User: The target is complement C1q-like protein 3 from Pectinidae, possibly just one domain of it.

Target sequence: MAVYGSKLQYLNQQVGSTNKALQDLRYKYEQLQTFLIENVMPKLQDALPYQPGEQGSKVEEQTKEHSQNIAFYAIVSSDTETNPVVFDKVYVNEGGCYDNTTGVFTCSVSGVYQITWSVETFGEEDVGTILDVNGEEFGYTWTDSQDQQYDTSTNVAVLRLNTADVVKVILQAGSKVDARQSSFTGHFLFT

Starting binder: MDAIIVQFNNSKDLQLFTQFVLPLAQYGGITFDELYEYIKEFLKFLGIDKVERRKEKKKKKKKKK

Structure prediction before any mutation:
């Protein structure tokens, strides 16, 4: 039994470890289900359009799309230290509100927007960025690379903008933004 | 201006945020205050504490002199 006991003990340990991993995954899944049931499904039920005139219409909506097609996505094509940061390579500019020569988004339709900016830094240098709206600072971020040559942080601002509001990313002095994984993107959410 | 600021240190959490939270914001019938409460609760589920809500500067809370 001693020889068989050692092998059985090893196999039993592996089965136990796998069972624990499965239990942890099941626990996380159940927590996510509870979150959805308690916090999301009631809001969806309340927000579902029980609107008499739209029965059976488009489940999928497309709430009409016409007036709210504003979105942009741009990256930095080479390392830069300019202020504001100019994300000069544009992949998306629906509505034409982003200017890739100045790095500025100008709001054309009042509403709530998601603005996201990601900044990659090199080495152990710290990078500070600020989301500026009409000269007012709305978010300050700090990326501190310790062990890797590259470090990235992504910041999301969900904010209400008025027509003509100007949004840009300001780089704190001494900071440098590396190309390739530094991006600026935004889109309209709702009025 | 009212704004919600969240910093993500990994793309998986950002993807989950985008997949669960933003569609709710676009579905309609939700206010900015309700959206903030959803975002706050969702981020607690992810274990993220770095959420800030910046409200319009109601002017000066003056400082002391």
């Amino acid at each position: 039994m001693a020889v068989y006991g050692s092998k059985l003990q090893y196999l039993n340990q592996q089965v136990g470890s796998t069972n624990k991993a499965l239990q942890d995954l099941r626990y996380k899944y159940e927590q996510l289900q509870t979150f959805l049931i308690e916090n999301v499904m009631p809001k969806l039920q309340d927000a579902l359009p029980y609107q008499p005139g739209e029965q059976g219409s488009k489940v999928e909506e497309q709430t009409k799309e016409h007036s709210q097609n504003i979105a942009f996505y741009a990256i930095v094509s080479s390392d830069t230290e300019t202020n504001p940061v100019v994300f000069d390579k544009v992949y998306v500019n629906e509505g034409g509100c982003y200017d890739n020569t100045t790095g500025v988004f100008t709001c054309s339709v009042s509403g709530v927007y998601q603005i996201t900016w990601s900044v990659e830094t090199f080495g152990e240098e710290d990078v500070g960025t600020i989301l500026d709206v009409n000269g007012e600072e709305f978010g300050y971020t700090w990326t501190d690379s310790q062990d890797q040559q590259y470090d990235t942080s992504t910041n999301v601002a969900v904010l209400r903008l008025n027509t003509a509001d100007v949004v840009k990313v300001i780089l704190q002095a001494g900071s440098k933004v590396d190309a390739r994984q530094s991006s600026f993107t935004g889109h309209f959410l709702f009025t | 201006m009212d704004a919600i600021i969240v910093q993500f240190n990994n793309s998986k959490d950002l993807q989950l945020f985008t997949q669960f939270v933003l569609p709710l914001a676009q579905y309609g019938g939700i206010t900015f205050d309700e959206l903030y409460e959803y975002i706050k609760e969702f981020l607690k589920f992810l274990g993220i504490d770095k959420v800030e809500r910046r409200k319009e500067k109601k002017k000066k809370k003056k400082k002391k002199k």

All structures and mutation effects here come from computational prediction, not measurement.

In the first round, would I5K with F42H help or hurt the interaction with the target?

Advisor: Hurt, according to the prediction. Neither this variant nor the starting binder is placed reliably on the target, so contacts cannot explain why. The starting design remains the current lead.

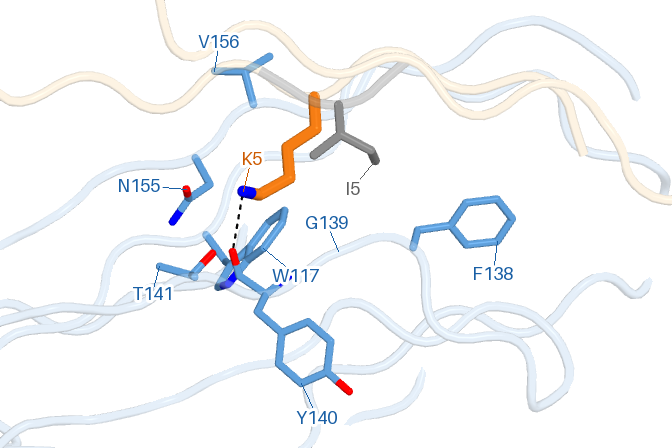
I5K, with the old side chain gray, the new one orange, and target residues including Phe138 and Gly139 blue. Throughout, dashed lines are the polar contacts of just the one model drawn; some don't hold up in repeat predictions, and the text doesn't count them.

User: Would M1R with N9K strengthen the binder's grip?

Advisor: Yes, predicted binding is far stronger, and this becomes the current lead. The binder now has a defined pose. Its loop residue Arg1 forms salt bridges with target Glu136 and Asp165, hydrogen-bonds to the Arg160 backbone, and lies against Val133, Phe138 and Leu159. Binder Lys9, also in a loop, only grazes target Thr152. Arginine's long, positively charged side chain plausibly suits this acidic and hydrophobic patch, but neither mutation is tested alone.

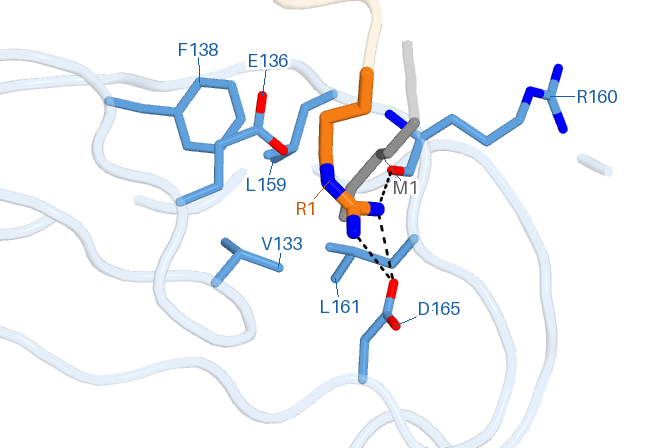
M1R with target residues including Glu136, Phe138 and Asp165.

User: Should the F17H variant bind worse than the current lead?

Advisor: Yes, it is expected to bind worse, so Phe17 stays. From the binder's first helix, phenylalanine rests against target Gln114, Val156 and Val158. Histidine hydrogen-bonds to Gln114 but leaves both valines, while binder Phe20 and Tyr38 lose target Phe35 and Asn39, respectively. The polar bond seems a poor trade for hydrophobic packing.

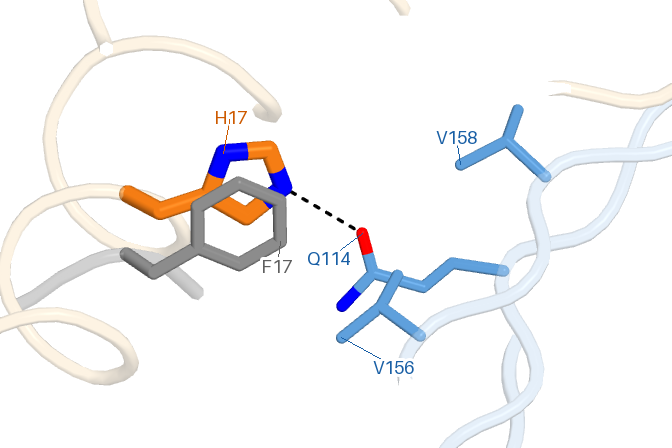
F17H with target Gln114, Val156 and Val158.

User: After A25S and Y38L, does the binder bind more or less avidly?

Advisor: Apparently neither; modelled binding is about level, and neither mutation is kept. In the binder's first helix, Ala25 touches target Leu189 and Phe190, whereas serine retains only Leu189. In its second helix, Tyr38 meets target Phe35, Asn39 and Lys43 and hydrogen-bonds to the Asn39 backbone, whereas leucine meets Val40 and Lys43. Binder Phe42 gains target Phe35, and binder Leu24 loses target Val40. These shifts may cancel out.

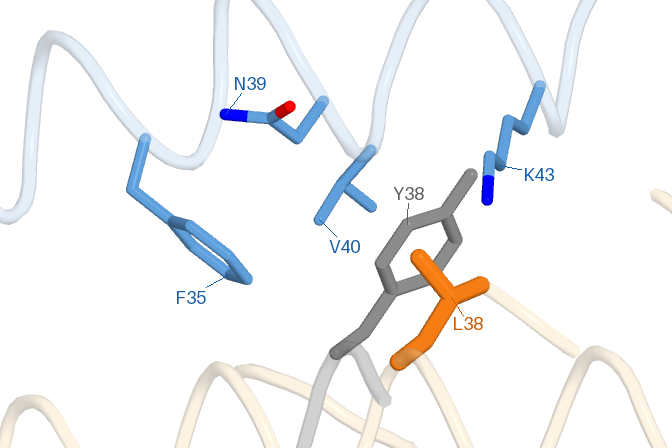
Y38L with target Phe35, Asn39, Val40 and Lys43.

User: Is the variant with F8I and L14N worse at binding than the current lead?

Advisor: Yes, it is predicted to be worse and is set aside. In the binder's first strand, Ile8 keeps the backbone hydrogen bond with target Thr154 but loses phenylalanine's contact with Val156. In its first helix, Leu14 sits against target Thr116 and Thr154, while asparagine only brushes Thr116 and Val156. Reduced nonpolar packing at either position may outweigh a new backbone bond between binder Asp2 and target Arg160.

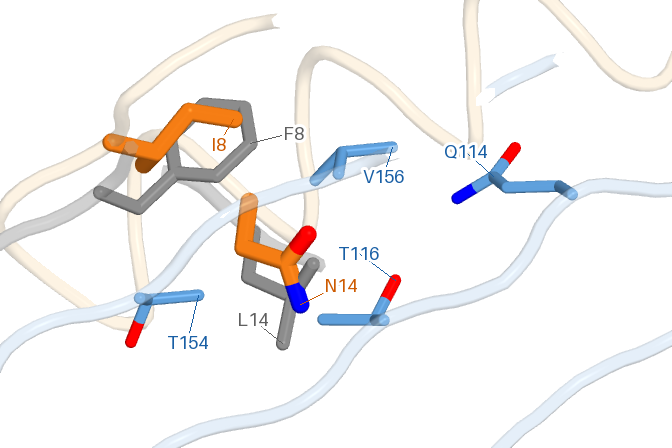
F8I and L14N with target Gln114, Thr116, Thr154 and Val156.

User: What is your verdict on P23M: a help, a hindrance, or neither?

Advisor: A help to predicted binding, and it joins the current lead. Pro23, in the binder's first helix, has no stable target contact, whereas methionine reaches Leu36 on a target helix. Binder Thr18, Leu22 and Tyr38 also gain contacts with target Gln114, Leu189 and Val40, respectively. A flexible hydrophobic side chain probably suits Leu36, and removing proline may make the helix more regular.

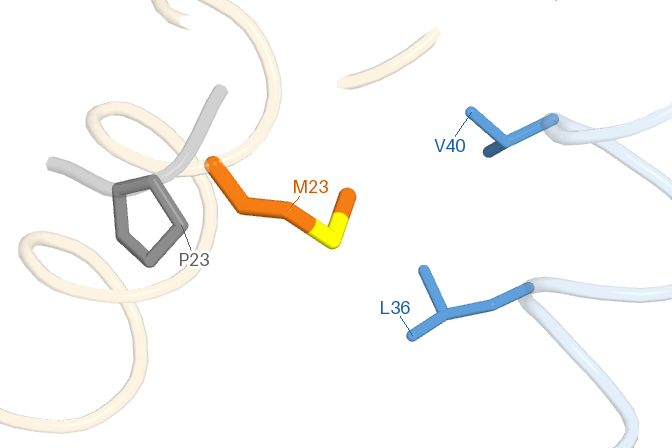
P23M with target Leu36 and Val40.

User: Would V6I with N10S help or hurt?

Advisor: Neither, really, in the prediction, so the current lead stands. Binder strand position 6 bonds backbone to backbone with target Val156, which either side chain permits. Loop position 10 has no lasting target contact before or after. Binder Leu22 loses target Leu189 at no evident cost.

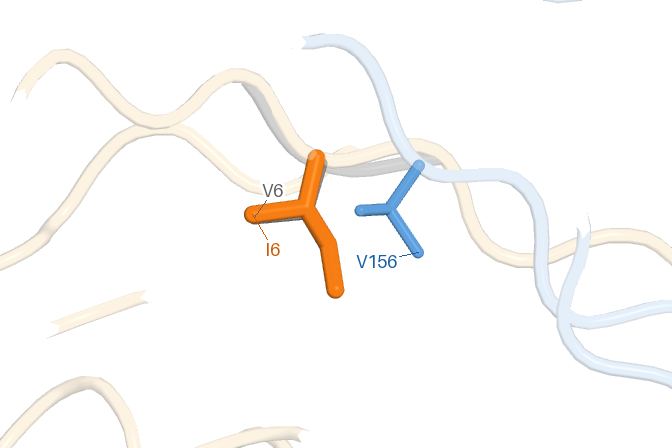
V6I with target Val156.

User: Would G28P tighten the binder's hold?

Advisor: No, computed binding stays roughly where it was, and Gly28 is retained. Proline gives this previously unengaged binder loop position a contact with target Leu48. Binder Met23 adds target Val40, but binder Leu22 loses target Leu189, perhaps offsetting the gains.

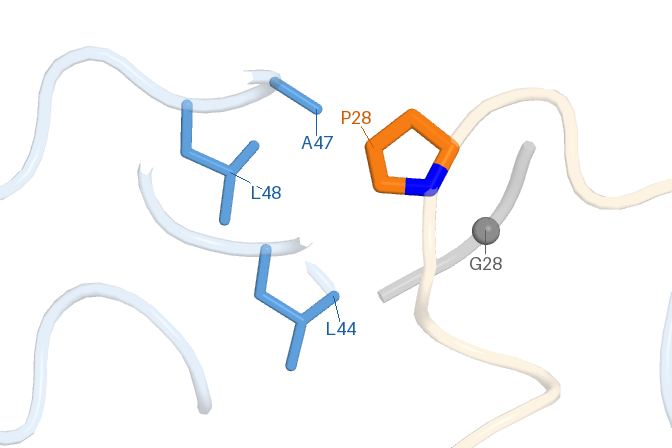
G28P with target Leu44, Ala47 and Leu48.

User: Should E52Y bind worse than the current lead?

Advisor: No, it is predicted to bind about the same, and it is not adopted. Neither side chain at this position in the binder's second strand consistently touches the target, which probably explains the indifference.

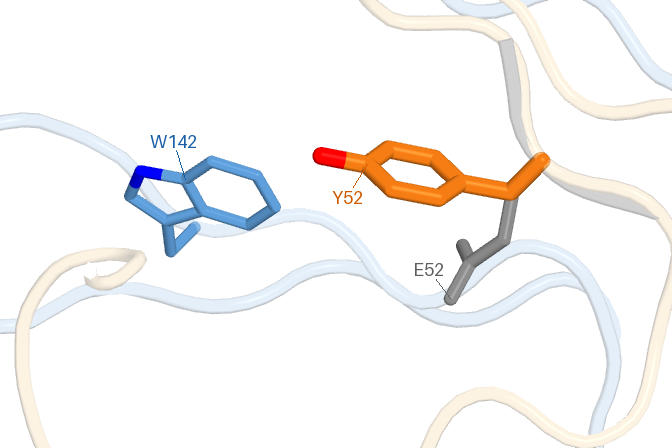
E52Y with target Trp142.

User: With Y38L alone this round, is binding more or less avid?

Advisor: Neither; predicted binding looks unchanged, and Tyr38 stays. In the current lead, tyrosine contacts target Val40 and Lys43, while leucine contacts Asn39 and Lys43. Binder Phe20 loses target Leu36. The aromatic ring seems dispensable when leucine can pack against the same target helix.

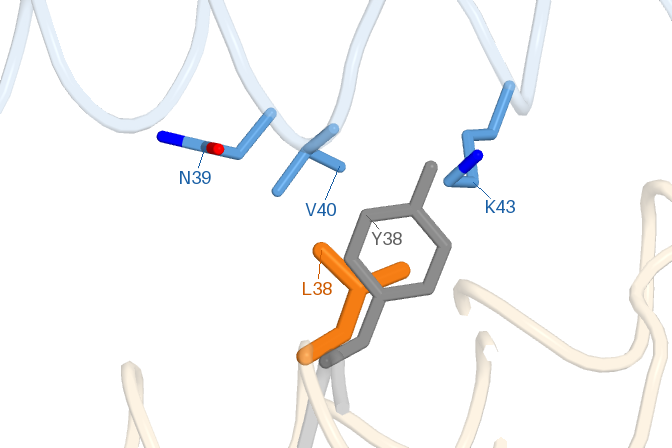
Y38L with target Asn39, Val40 and Lys43.

User: Is A25Y worse at binding than the current lead?

Advisor: Yes, far worse by prediction, so Ala25 remains. Tyrosine keeps target Leu189 and Phe190 and adds packing and a hydrogen bond with His66. However, binder Phe17 and Thr18 lose their packing against target Gln114, and binder Leu22 loses target Leu189. Since serine appears tolerated, size is the likely problem: the large ring may shift the binder's first helix.

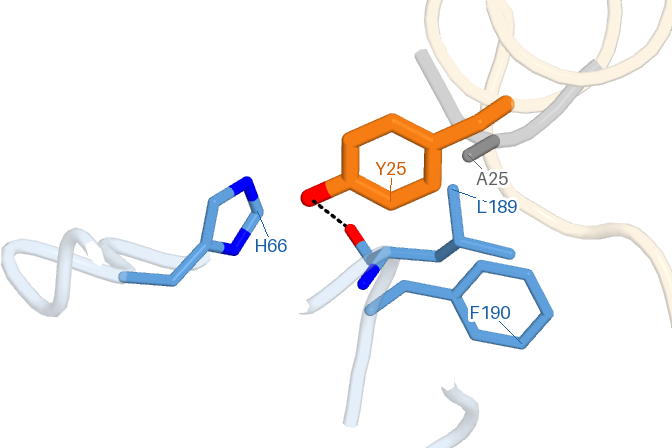
A25Y with target His66, Leu189 and Phe190.

User: How do you judge A25Y with F45I: help, hindrance, or neither?

Advisor: A large hindrance to modelled binding, and the pair is dropped. Binder Tyr25 touches target Phe190 but not Leu189. In the binder's second helix, Phe45 meets target Gln31 and Leu32, while isoleucine keeps only Leu32. Binder Leu14, Phe32 and Leu35 lose target Thr116, Val112 and Phe190, respectively. A25Y alone is already very costly, so the effect of F45I is unclear.

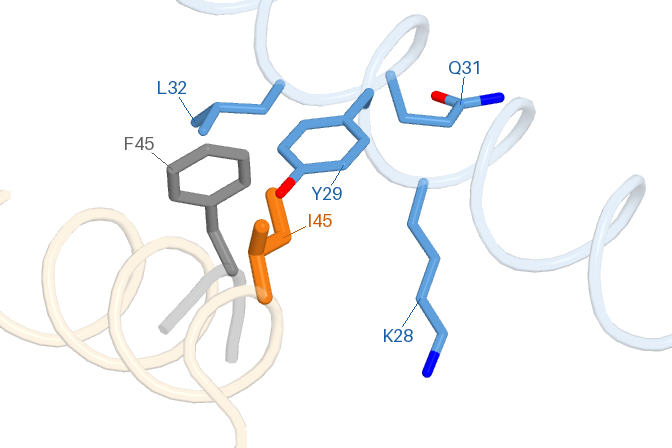
F45I with target Lys28, Tyr29, Gln31 and Leu32.

User: Would V6I by itself help or hurt?

Advisor: Neither, as computed, and Val6 stays. The backbone hydrogen bond with target Val156 persists, suggesting that either strand-favoring side chain serves.

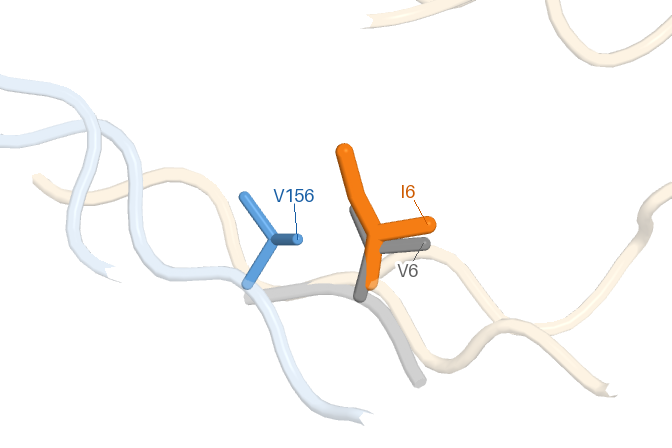
V6I with target Val156.

User: Would V21T with E41D strengthen the grip?

Advisor: No, predicted binding is much the same, and the current lead holds. In the binder's first helix, Thr21 keeps valine's contact with target Leu189 and adds a hydrogen bond to Gln114. In its second helix, Asp41 keeps glutamate's contact with target Phe35 and adds a salt bridge to Lys43. Binder Thr18 loses its packing against target Gln114. The new bonds may only repay the cost of shedding water.

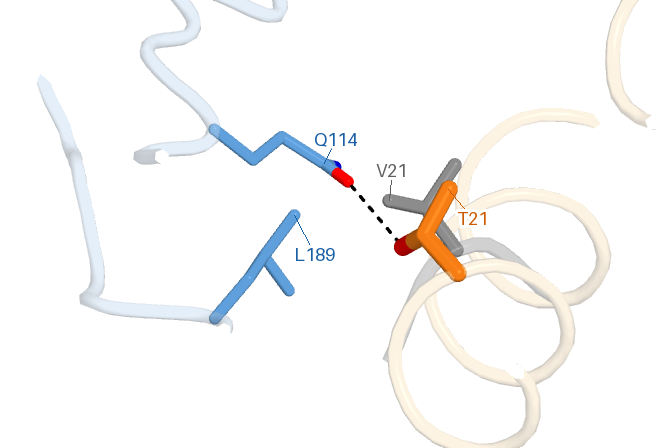
V21T with target Gln114 and Leu189.

User: Should F32L bind worse than the current lead?

Advisor: No, similar binding is expected, and Phe32 is kept. From the binder's second helix, it lies against target Val112, Val158 and Leu159, whereas leucine only skims Val112, Val158 and Phe190. Binder Thr18 also loses packing with target Gln114. The contacts do not explain why this costs so little.

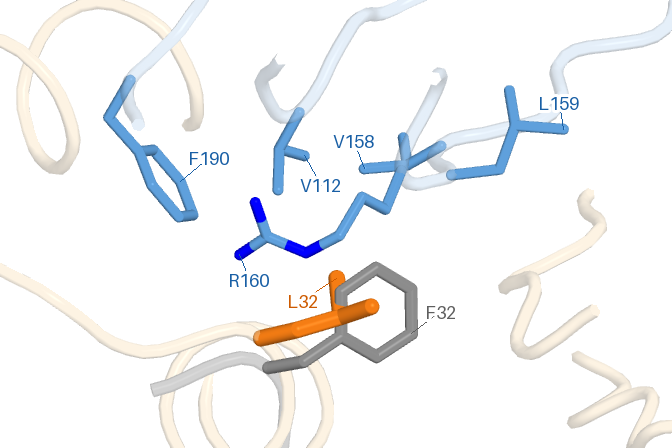
F32L with target residues including Val112, Val158, Leu159 and Phe190.

User: After Q7N and G28P, does the binder hold on more or less avidly?

Advisor: Apparently neither in the prediction, so the pair is not carried forward. In the binder's first strand, Asn7 preserves glutamine's hydrogen bonds to target Ser153 and Asn155 and adds one to the Thr154 backbone. Binder Pro28, like glycine, finds no regular partner this time, and binder Thr18 no longer rests against target Gln114.

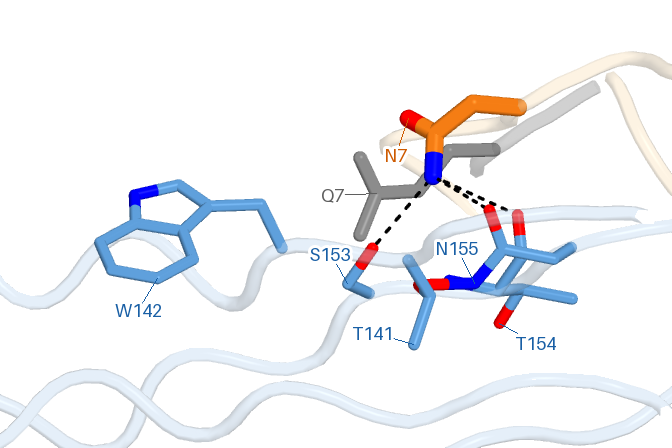
Q7N with target residues including Ser153, Thr154 and Asn155.

User: Is Q7N alone worse than the current lead?

Advisor: No, their predicted binding is comparable, and Gln7 stays. Asparagine again bonds to target Ser153, Asn155 and the Thr154 backbone, while binder Tyr27 gains target Met41. Either amide seems to satisfy this polar site.

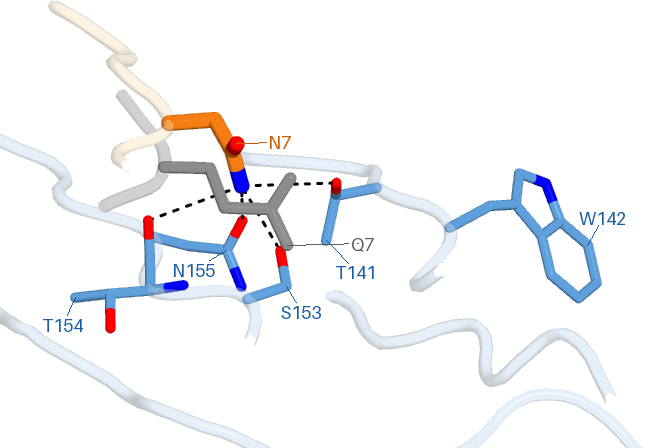
Q7N with target Thr141, Trp142, Ser153, Thr154 and Asn155.

User: Which design is best overall?

Advisor: The one carrying M1R, N9K and P23M, which has a confidently modelled interface and is predicted to bind far better than the start.

Its sequence: RDAIIVQFKNSKDLQLFTQFVLMLAQYGGITFDELYEYIKEFLKFLGIDKVERRKEKKKKKKKKK

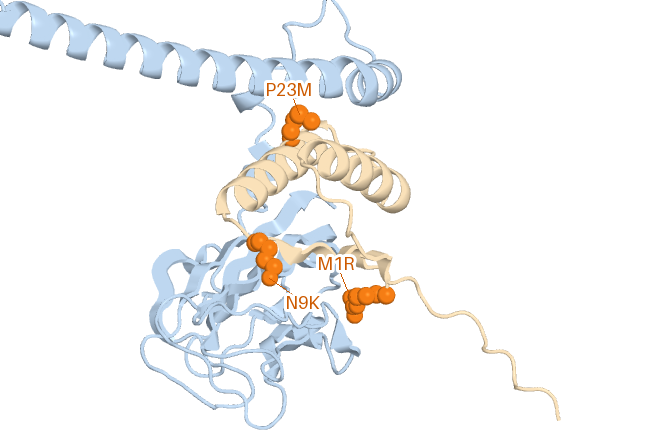
The whole complex, with the target pale blue, the binder pale orange, and side chains changed from the start as orange spheres.

User: What does this target want from a binder?

Advisor: The predictions favor a strand that pairs with the target's own, joining the backbones of binder Ile4, Val6 and Phe8 to target Val158, Val156 and Thr154. An amide at binder position 7 suits target Ser153 and Asn155. Binder Arg1, introduced together with Lys9, supplies positive charge beside target Glu136 and Asp165.

They also favor hydrophobic helix faces. Binder Leu14, Phe17, Val21, Leu22 and Ala25 cover the target's strands, while binder Phe20, Met23, Phe42 and Phe45 meet its helix around Leu32, Phe35 and Leu36. Single mutations give the clearest preferences: phenylalanine over histidine at 17, methionine over proline at 23, and alanine over tyrosine at 25. Binder positions 32 and 38 tolerate leucine.

The predictions argue against bulk at 25, a polar ring at 17, and shrinking Phe8 while making Leu14 polar. Extra hydrogen bonds bring no reliable predicted gain, especially when hydrophobic packing is lost in exchange.